Student: The target is a bacterial EF-Tu-like domain protein, and the site sets exposed hydrophobic side chains beside glutamates, lysines and histidines. How does a nanobody cover the greasy part while satisfying its polar neighbours?

The target sequence: MPNEETQPPEEEKLIGEITHYFSNIEVAVIELSGALKVGDSIRIVGGVETDFTQTVESMEIEHEKVKEAKAGDSVGLKVSQKIREGYKVYKV

The starting nanobody: QVQLQESGGGLVQAGGSLRLSCAASGTSGSIKYMGWYRQAPGKEREFVAAIYDDGYKRYADSVKGRFTISRDNAKNTVYLQMNSLKPEDTAVYYCAVGERYYRFGGGELYWGQGTQVTVSS

In silico complex, binder last:
């Protein structure tokens, strides 16, 4: 097909929701609804003022480091700003 | 050095219940993470459930709705109530504890010796 981009440029896809936050170590727990890999960029949006992007530098599922995770997994990863349960996570 | 004492395993009919306990001693600080893993013959050890010191809980999909994890922070003891047991739950169950929430927080897990759970059909 001559037109490989038949839609607007990639929109950010919702890939998860914050389900817990360990504020003393700045780790978010994210229940995933889409795939996520170390090296991806994510955008976290919630509340009145929270909207930021960061790279996933490492992830763990239940004390095991993983390079990738899929829908249905809950992953722990460090976040650069304070967040709350219910915030949405998008893959950029 | 952290020492773990597990109890509560045994033989039970399918549909039955067991309650596992694991007491931790010898810690120099608080225990942030307490969990249960299991290993069936010929399989890799798999996660079952975990509870954090703030009450946050995690479960493997295969046990959600049937197993309940709880802890007594004063006794550094974690419990696993296992209801509606199935033959596929047959395994050695291992208690694991961590003095950190995650490994990238500088933590390792300390492991118990395991307790056998056998579910007959």
């Amino acid at each position: 097909m001559p037109n490989e981009e038949t839609q607007p440029p990639e929109e950010e896809k919702l890939i998860g929701e914050i389900t817990h936050y360990f504020s003393n170590i700045e780790v978010a727990v994210i229940e995933l609804s889409g795939a996520l890999k170390v090296g991806d960029s994510i955008r976290i949006v919630g509340g009145v003022e929270t909207d930021f992007t960061q790279t996933v530098e490492s992830m763990e599922i239940e004390h095991e480091k993983v390079k990738e995770a899929k829908a249905g997994d809950s992953v722990g990863l460090k976040v650069s700003q304070k967040i709350r349960e219910g915030y949405k996570v998008y893959k950029v | 050095q952290v020492q773990l004492q597990e109890s509560g395993g045994g033989l039970v009919q399918a549909g039955g219940s067991l309650r596992l306990s694991c007491a931790a001693s010898g810690t120099s600080g608080s225990i942030k993470y307490m969990g249960w893993y299991r290993q069936a013959p010929g399989k890799e050890r798999e996660f079952v459930a975990a509870i954090y010191d703030d009450g946050y809980k995690r479960y493997a999909d295969s046990v959600k709705g049937r197993f309940t994890i709880s802890r007594d922070n004063a006794k550094n003891t974690v419990y696993l109530q296992m209801n509606s047991l199935k033959p596929e739950d047959t395994a050695v169950y291992y208690c694991a504890v961590g003095e950190r929430y995650y490994r990238f927080g500088g933590g390792e897990l300390y492991w118990g010796q395991g307790t056998q759970v056998t579910v007959s059909s």

Tutor: It begins with CDR2 and CDR3 tyrosines around target Phe22, while CDR3 hydrogen-bonds through its backbone to target Glu60 and the framework meets target Glu62. All structures here are computed, and every effect on binding is a model's judgement of the interface rather than a measurement. Mutations are always in the binder, and numbering runs sequentially along each chain, not by an antibody scheme.

Student: Would R100E, in CDR3, be expected to raise or lower binding?

Tutor: It is predicted to raise it. Arg100 only grazes target His63, whereas Glu100 makes a backbone hydrogen bond to it, and binder Tyr56 gains a hydrogen bond to target Thr19. The loop may simply sit better, since no new salt bridge appears. This becomes the current lead.

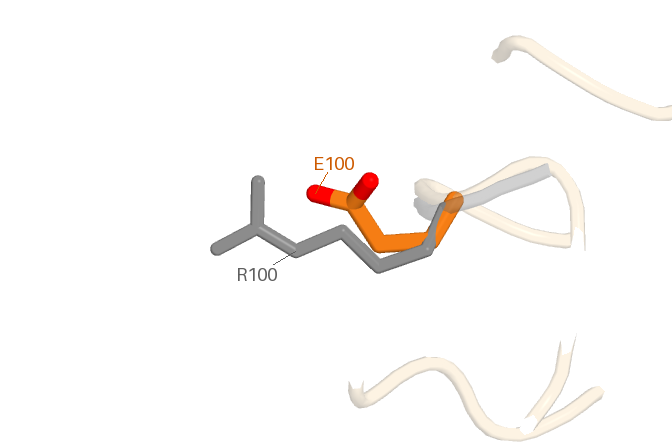
R100E, with no target residue near enough to draw; close-ups show old side chains in gray, new ones in orange and target residues in blue. Throughout, dashed lines are the polar contacts of just the one model drawn; some don't hold up in repeat predictions, and the text doesn't count them.

Student: What is the net effect of adding Y101W and Y102D, both in CDR3?

Tutor: A large predicted loss. Tyr101 lies against target Phe22 and Ile25, and Tyr102 spans Phe22, Val27, Glu60 and Gly76. The variant cannot be placed reliably. Aspartate near Glu60 is a plausible culprit, though tryptophan's bulk could also matter.

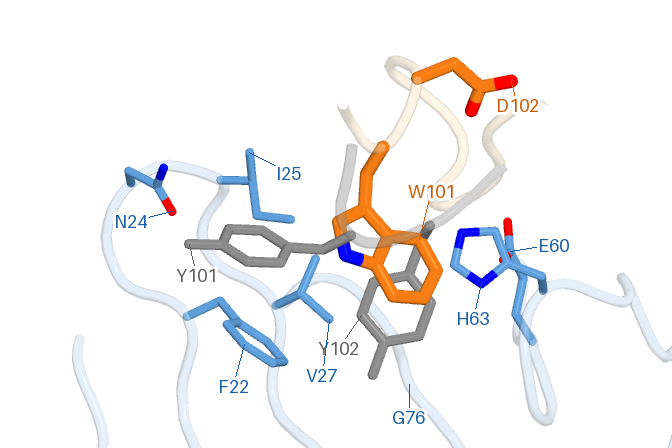
Y101W and Y102D laid onto the earlier pose, with target Phe22, Ile25, Val27 and Glu60.

Student: Should E108K be kept for affinity maturation?

Tutor: No, it is predicted to undermine binding. Neither residue at this CDR3 position touches the target consistently, so the contacts don't explain the loss.

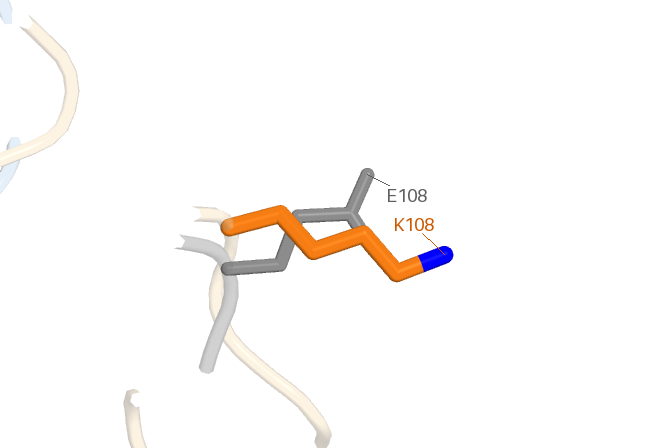
E108K, with no target residue close enough to be drawn.

Student: Are Y33T in CDR1 and L109Q in CDR3 predicted to raise or lower binding?

Tutor: They are expected to lower it. Tyr33 and Leu109 both rest against target His63, and the variant has no dependable binding mode. Shortening one and making the other polar may strip that histidine's cover, but their shares can't be separated.

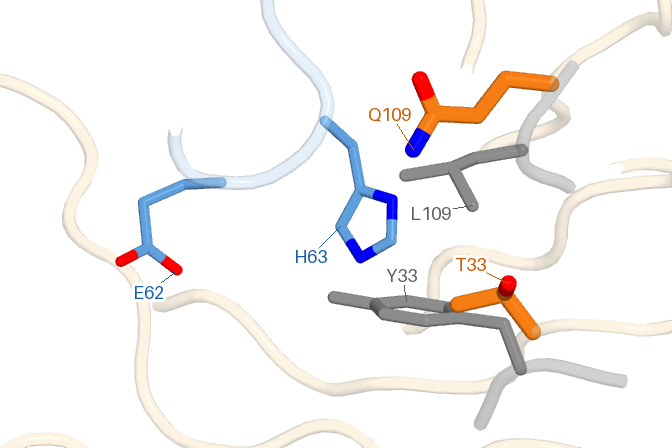
Y33T and L109Q near target Glu62 and His63.

Student: What is the net effect of Y56N in CDR2 with Y102H?

Tutor: A steep computed loss. Tyr56 hydrogen-bonds to target Thr19 and covers His20 and Val29, while Tyr102 reaches across Phe22 and Val27. No trustworthy pose emerges, perhaps because both replacements offer less nonpolar surface. The lead still carries R100E alone.

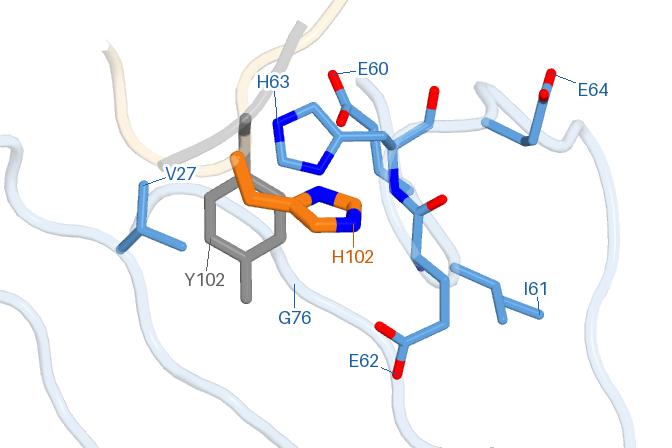
Y102H laid onto the earlier pose, with target Val27, Glu60 and Gly76.

Student: Should Y101M and G105F, both in CDR3, go forward?

Tutor: Yes, they are predicted to boost binding greatly. Met101 keeps the tyrosine's contacts with target Phe22 and Ile25, though not its backbone bond to His63. Gly105 has no lasting contact, but Phe105 settles on target Ile25, Val27 and Lys78. Binder Asp54 and Tyr56 now touch Phe22, and Tyr102 reaches Ile25. Wider hydrophobic burial seems to outweigh lost hydrogen bonds, including those from binder Tyr56 to target Thr19 and binder Arg58 to target Ser74. Neither mutation is isolated, and both join the lead.

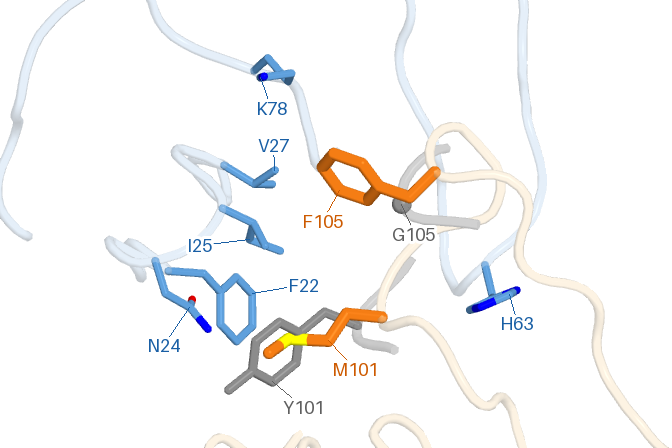
Y101M and G105F with target Phe22, Ile25, Val27 and Lys78.

Student: Would Y52N in CDR2 with F105L be expected to raise or lower binding?

Tutor: The prediction is a sharp drop. The pair removes the ring against target Phe22 and the ring over Ile25, Val27 and Lys78, leaving the pose uncertain. Either smaller side chain could leave hydrophobic surface uncovered.

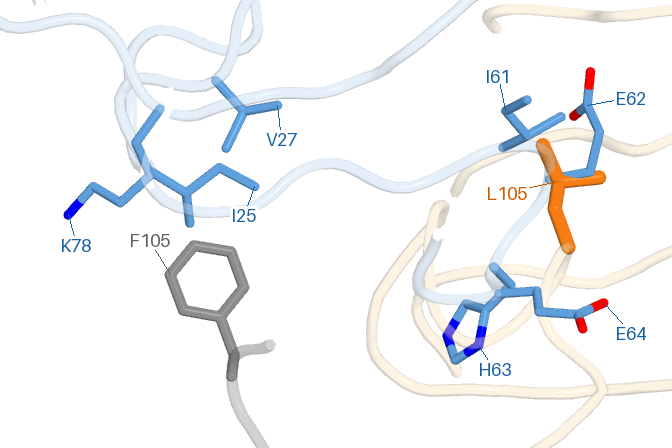
F105L laid onto the earlier pose, with target Ile25, Val27 and Lys78.

Student: What is the net effect of Y52K with F104Y in CDR3?

Tutor: A large modelled loss, with no reliable placement. Lysine puts a charge where Tyr52 meets target Phe22. Phe104 lies on target Val27, Glu60 and Gly76, with a backbone bond to Glu60, and an added hydroxyl may fit poorly there. Either could be responsible.

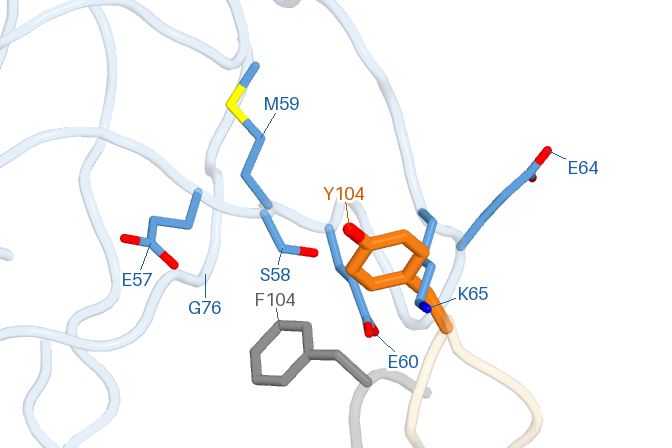
F104Y laid onto the earlier pose, with target Ser58, Glu60 and Gly76.

Student: Should R58M in CDR2 and R103F in CDR3 be kept?

Tutor: No, they are predicted to weaken binding severely. Arg58 forms a salt bridge with target Glu62, while Met58 merely brushes Ser74. Phe103 retains the backbone bond to target Glu60 and contact with Glu60 and Lys65, but loses Arg103's packing on His63 and hydrogen bond to its backbone. This acidic stretch appears to prefer polar, positive partners.

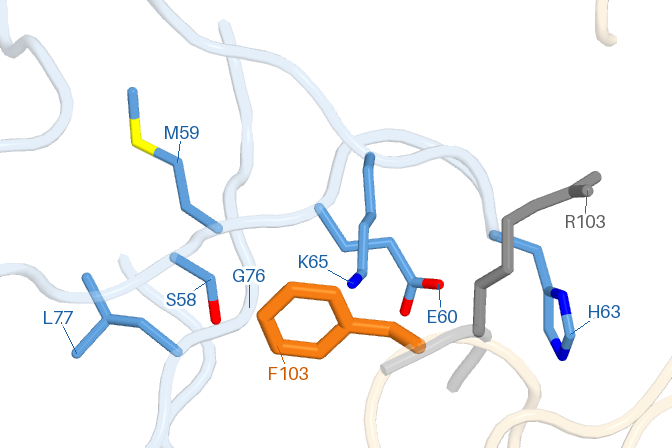
R103F with target Glu60, His63 and Lys65.

Student: Is D54N, in CDR2, expected to raise or lower binding?

Tutor: It is predicted to lower it a great deal. Asp54 hydrogen-bonds to target His20 and touches Phe22, and the asparagine variant has no convincing pose. Since the shapes are so similar, the carboxylate's charge or its strength as an acceptor probably matters.

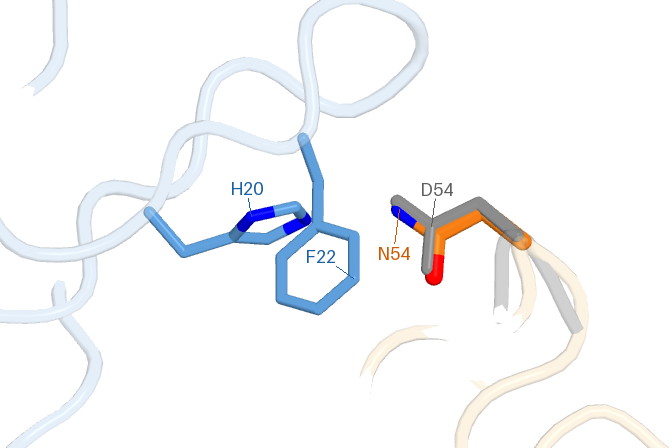
D54N laid onto the earlier pose, with target His20 and Phe22.

Student: What is the net effect of Y33R?

Tutor: A predicted loss. Arg33 keeps contact with target His63 and adds a salt bridge to Glu62. Binder Arg103 gains one to target Glu64, and binder Arg58 regains its bond to target Ser74, but binder Glu100 loses its backbone bond to His63. Perhaps a ring suits the histidine better, or the new charges repay little of their lost hydration.

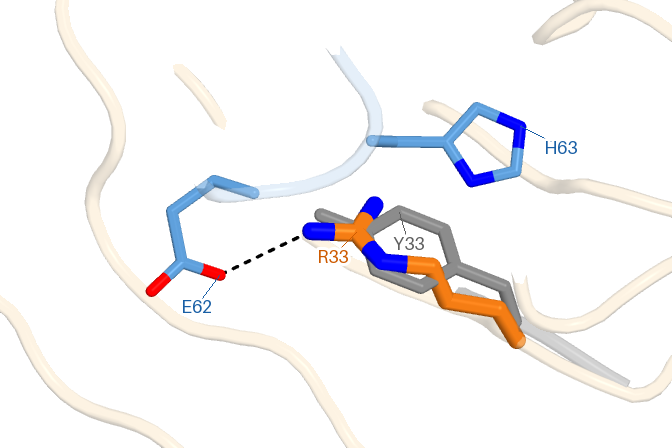
Y33R beside target Glu62 and His63.

Student: Should G107Y, in CDR3, go forward?

Tutor: No, it is computed to undermine binding badly. Gly107 makes no regular target contact, and Tyr107 only skims target His63. That explains little, but the loop may need glycine's backbone freedom.

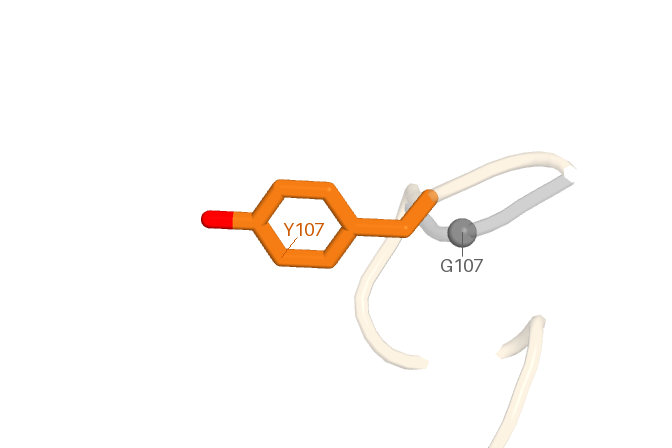
G107Y, with no target residue close enough to be drawn.

Student: Would Y56R with L109V be expected to raise or lower binding?

Tutor: They are expected to lower it considerably. Tyr56 lies on target His20 and Phe22, and Leu109 on His63. The variant cannot be positioned with confidence. Arginine may suit that aromatic surface poorly, or valine may be too short.

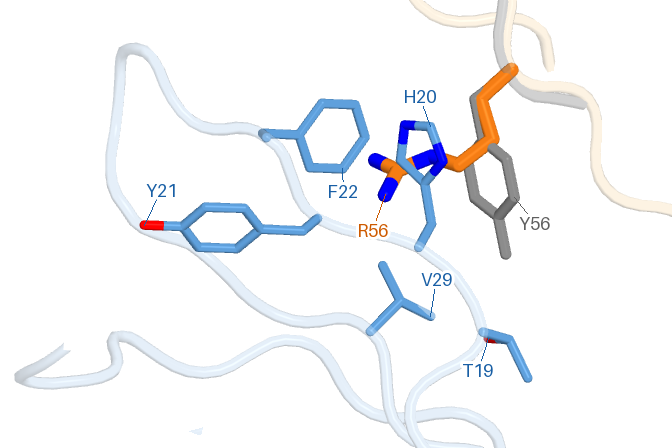
Y56R laid onto the earlier pose, with target His20, Phe22 and Val29.

Student: What is the net effect of Y56V with G107Y?

Tutor: A heavy predicted loss, without a credible pose. Valine removes the ring over target His20 and Phe22, but G107Y is already very costly alone, so this says little about position 56.

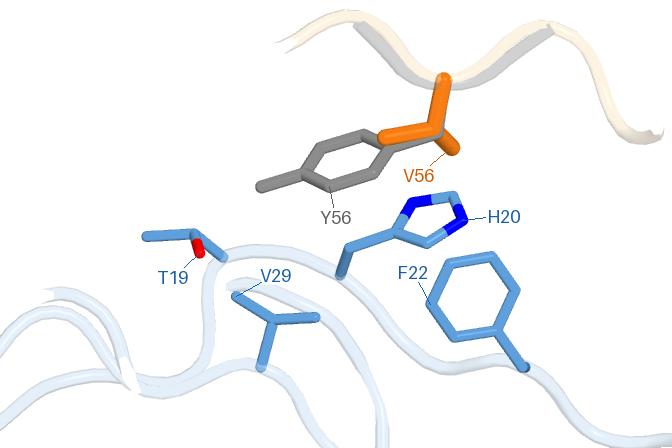
Y56V laid onto the earlier pose, with target His20, Phe22 and Val29.

Student: Should Y52F and F104L be kept?

Tutor: Yes, they are predicted to boost binding. Phe52 still meets target Phe22, suggesting the hydroxyl is dispensable. Leu104 preserves the backbone bond to target Glu60 and now packs against Lys78 instead of Val27, Glu60 and Gly76. It may fit better beside binder Phe105, although the gain belongs to the pair. Both enter the current lead.

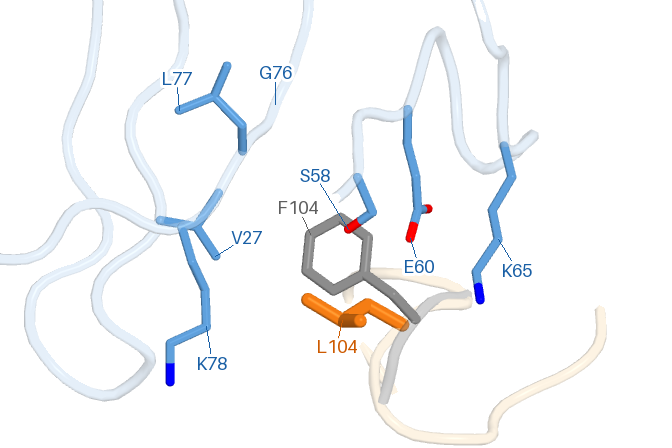
F104L with target Val27, Glu60, Gly76 and Lys78.

Student: Are Y56I and F105Y predicted to raise or lower binding?

Tutor: The computed effect is a steep fall. Tyr56 covers target His20, Phe22 and Val29, and Phe105 covers Ile25, Val27 and Lys78. The variant's placement is unreliable. Isoleucine lacks the flat ring, and tyrosine may bury an unpartnered hydroxyl, so either could explain it.

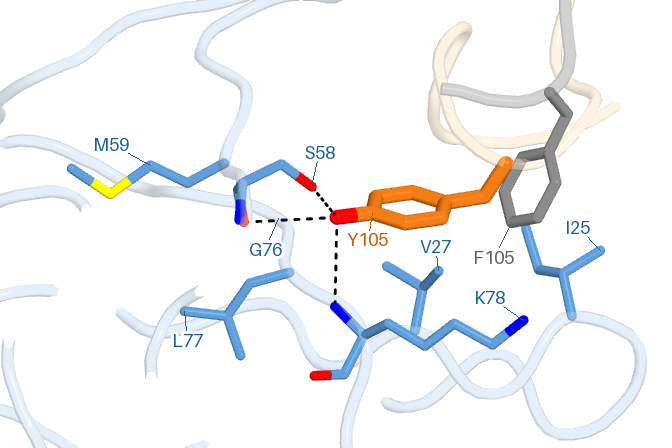
F105Y laid onto the earlier pose, with target Ile25, Val27 and Lys78.

Student: Which design comes out best overall?

Tutor: The one carrying Y52F, R100E, Y101M, F104L and G105F. Its modelled interface is confident, and it is predicted to bind far better than the starting nanobody.

Its sequence: QVQLQESGGGLVQAGGSLRLSCAASGTSGSIKYMGWYRQAPGKEREFVAAIFDDGYKRYADSVKGRFTISRDNAKNTVYLQMNSLKPEDTAVYYCAVGEEMYRLFGGELYWGQGTQVTVSS

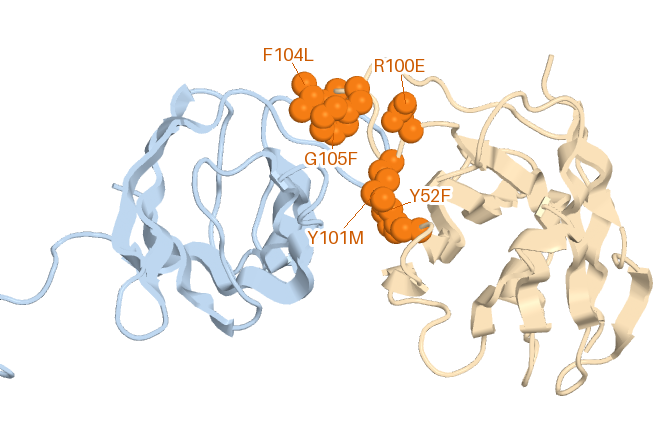
The final complex, with the target pale blue, the binder pale orange and side chains that differ from the start as orange spheres.

Student: So what does this target want from a binder?

Tutor: The predictions favor broad hydrophobic cover of target Phe22, Ile25, Val27 and Val29, supplied by binder Phe52, Tyr56, Met101, Tyr102 and Phe105, with Leu104 against target Lys78. Rings look best at 52, 56, 102 and 105, though all that evidence comes from paired mutations.

Around this patch, they favor specific polar partners: binder Asp54 for target His20, binder Arg58 for target Glu62, and the backbone of binder Arg103 and Leu104 for target Glu60. Target His63 is held by binder Tyr33, Glu100, Arg103 and Leu109, while framework Tyr37 and Phe47 support the contact with target Glu62.

They disfavor putting small or charged side chains in place of those rings, neutralizing binder Asp54, or making both interface arginines hydrophobic. An extra salt bridge from position 33 is no improvement in the model, and binder Gly107 and Glu108 appear worth keeping even without steady contact with the target.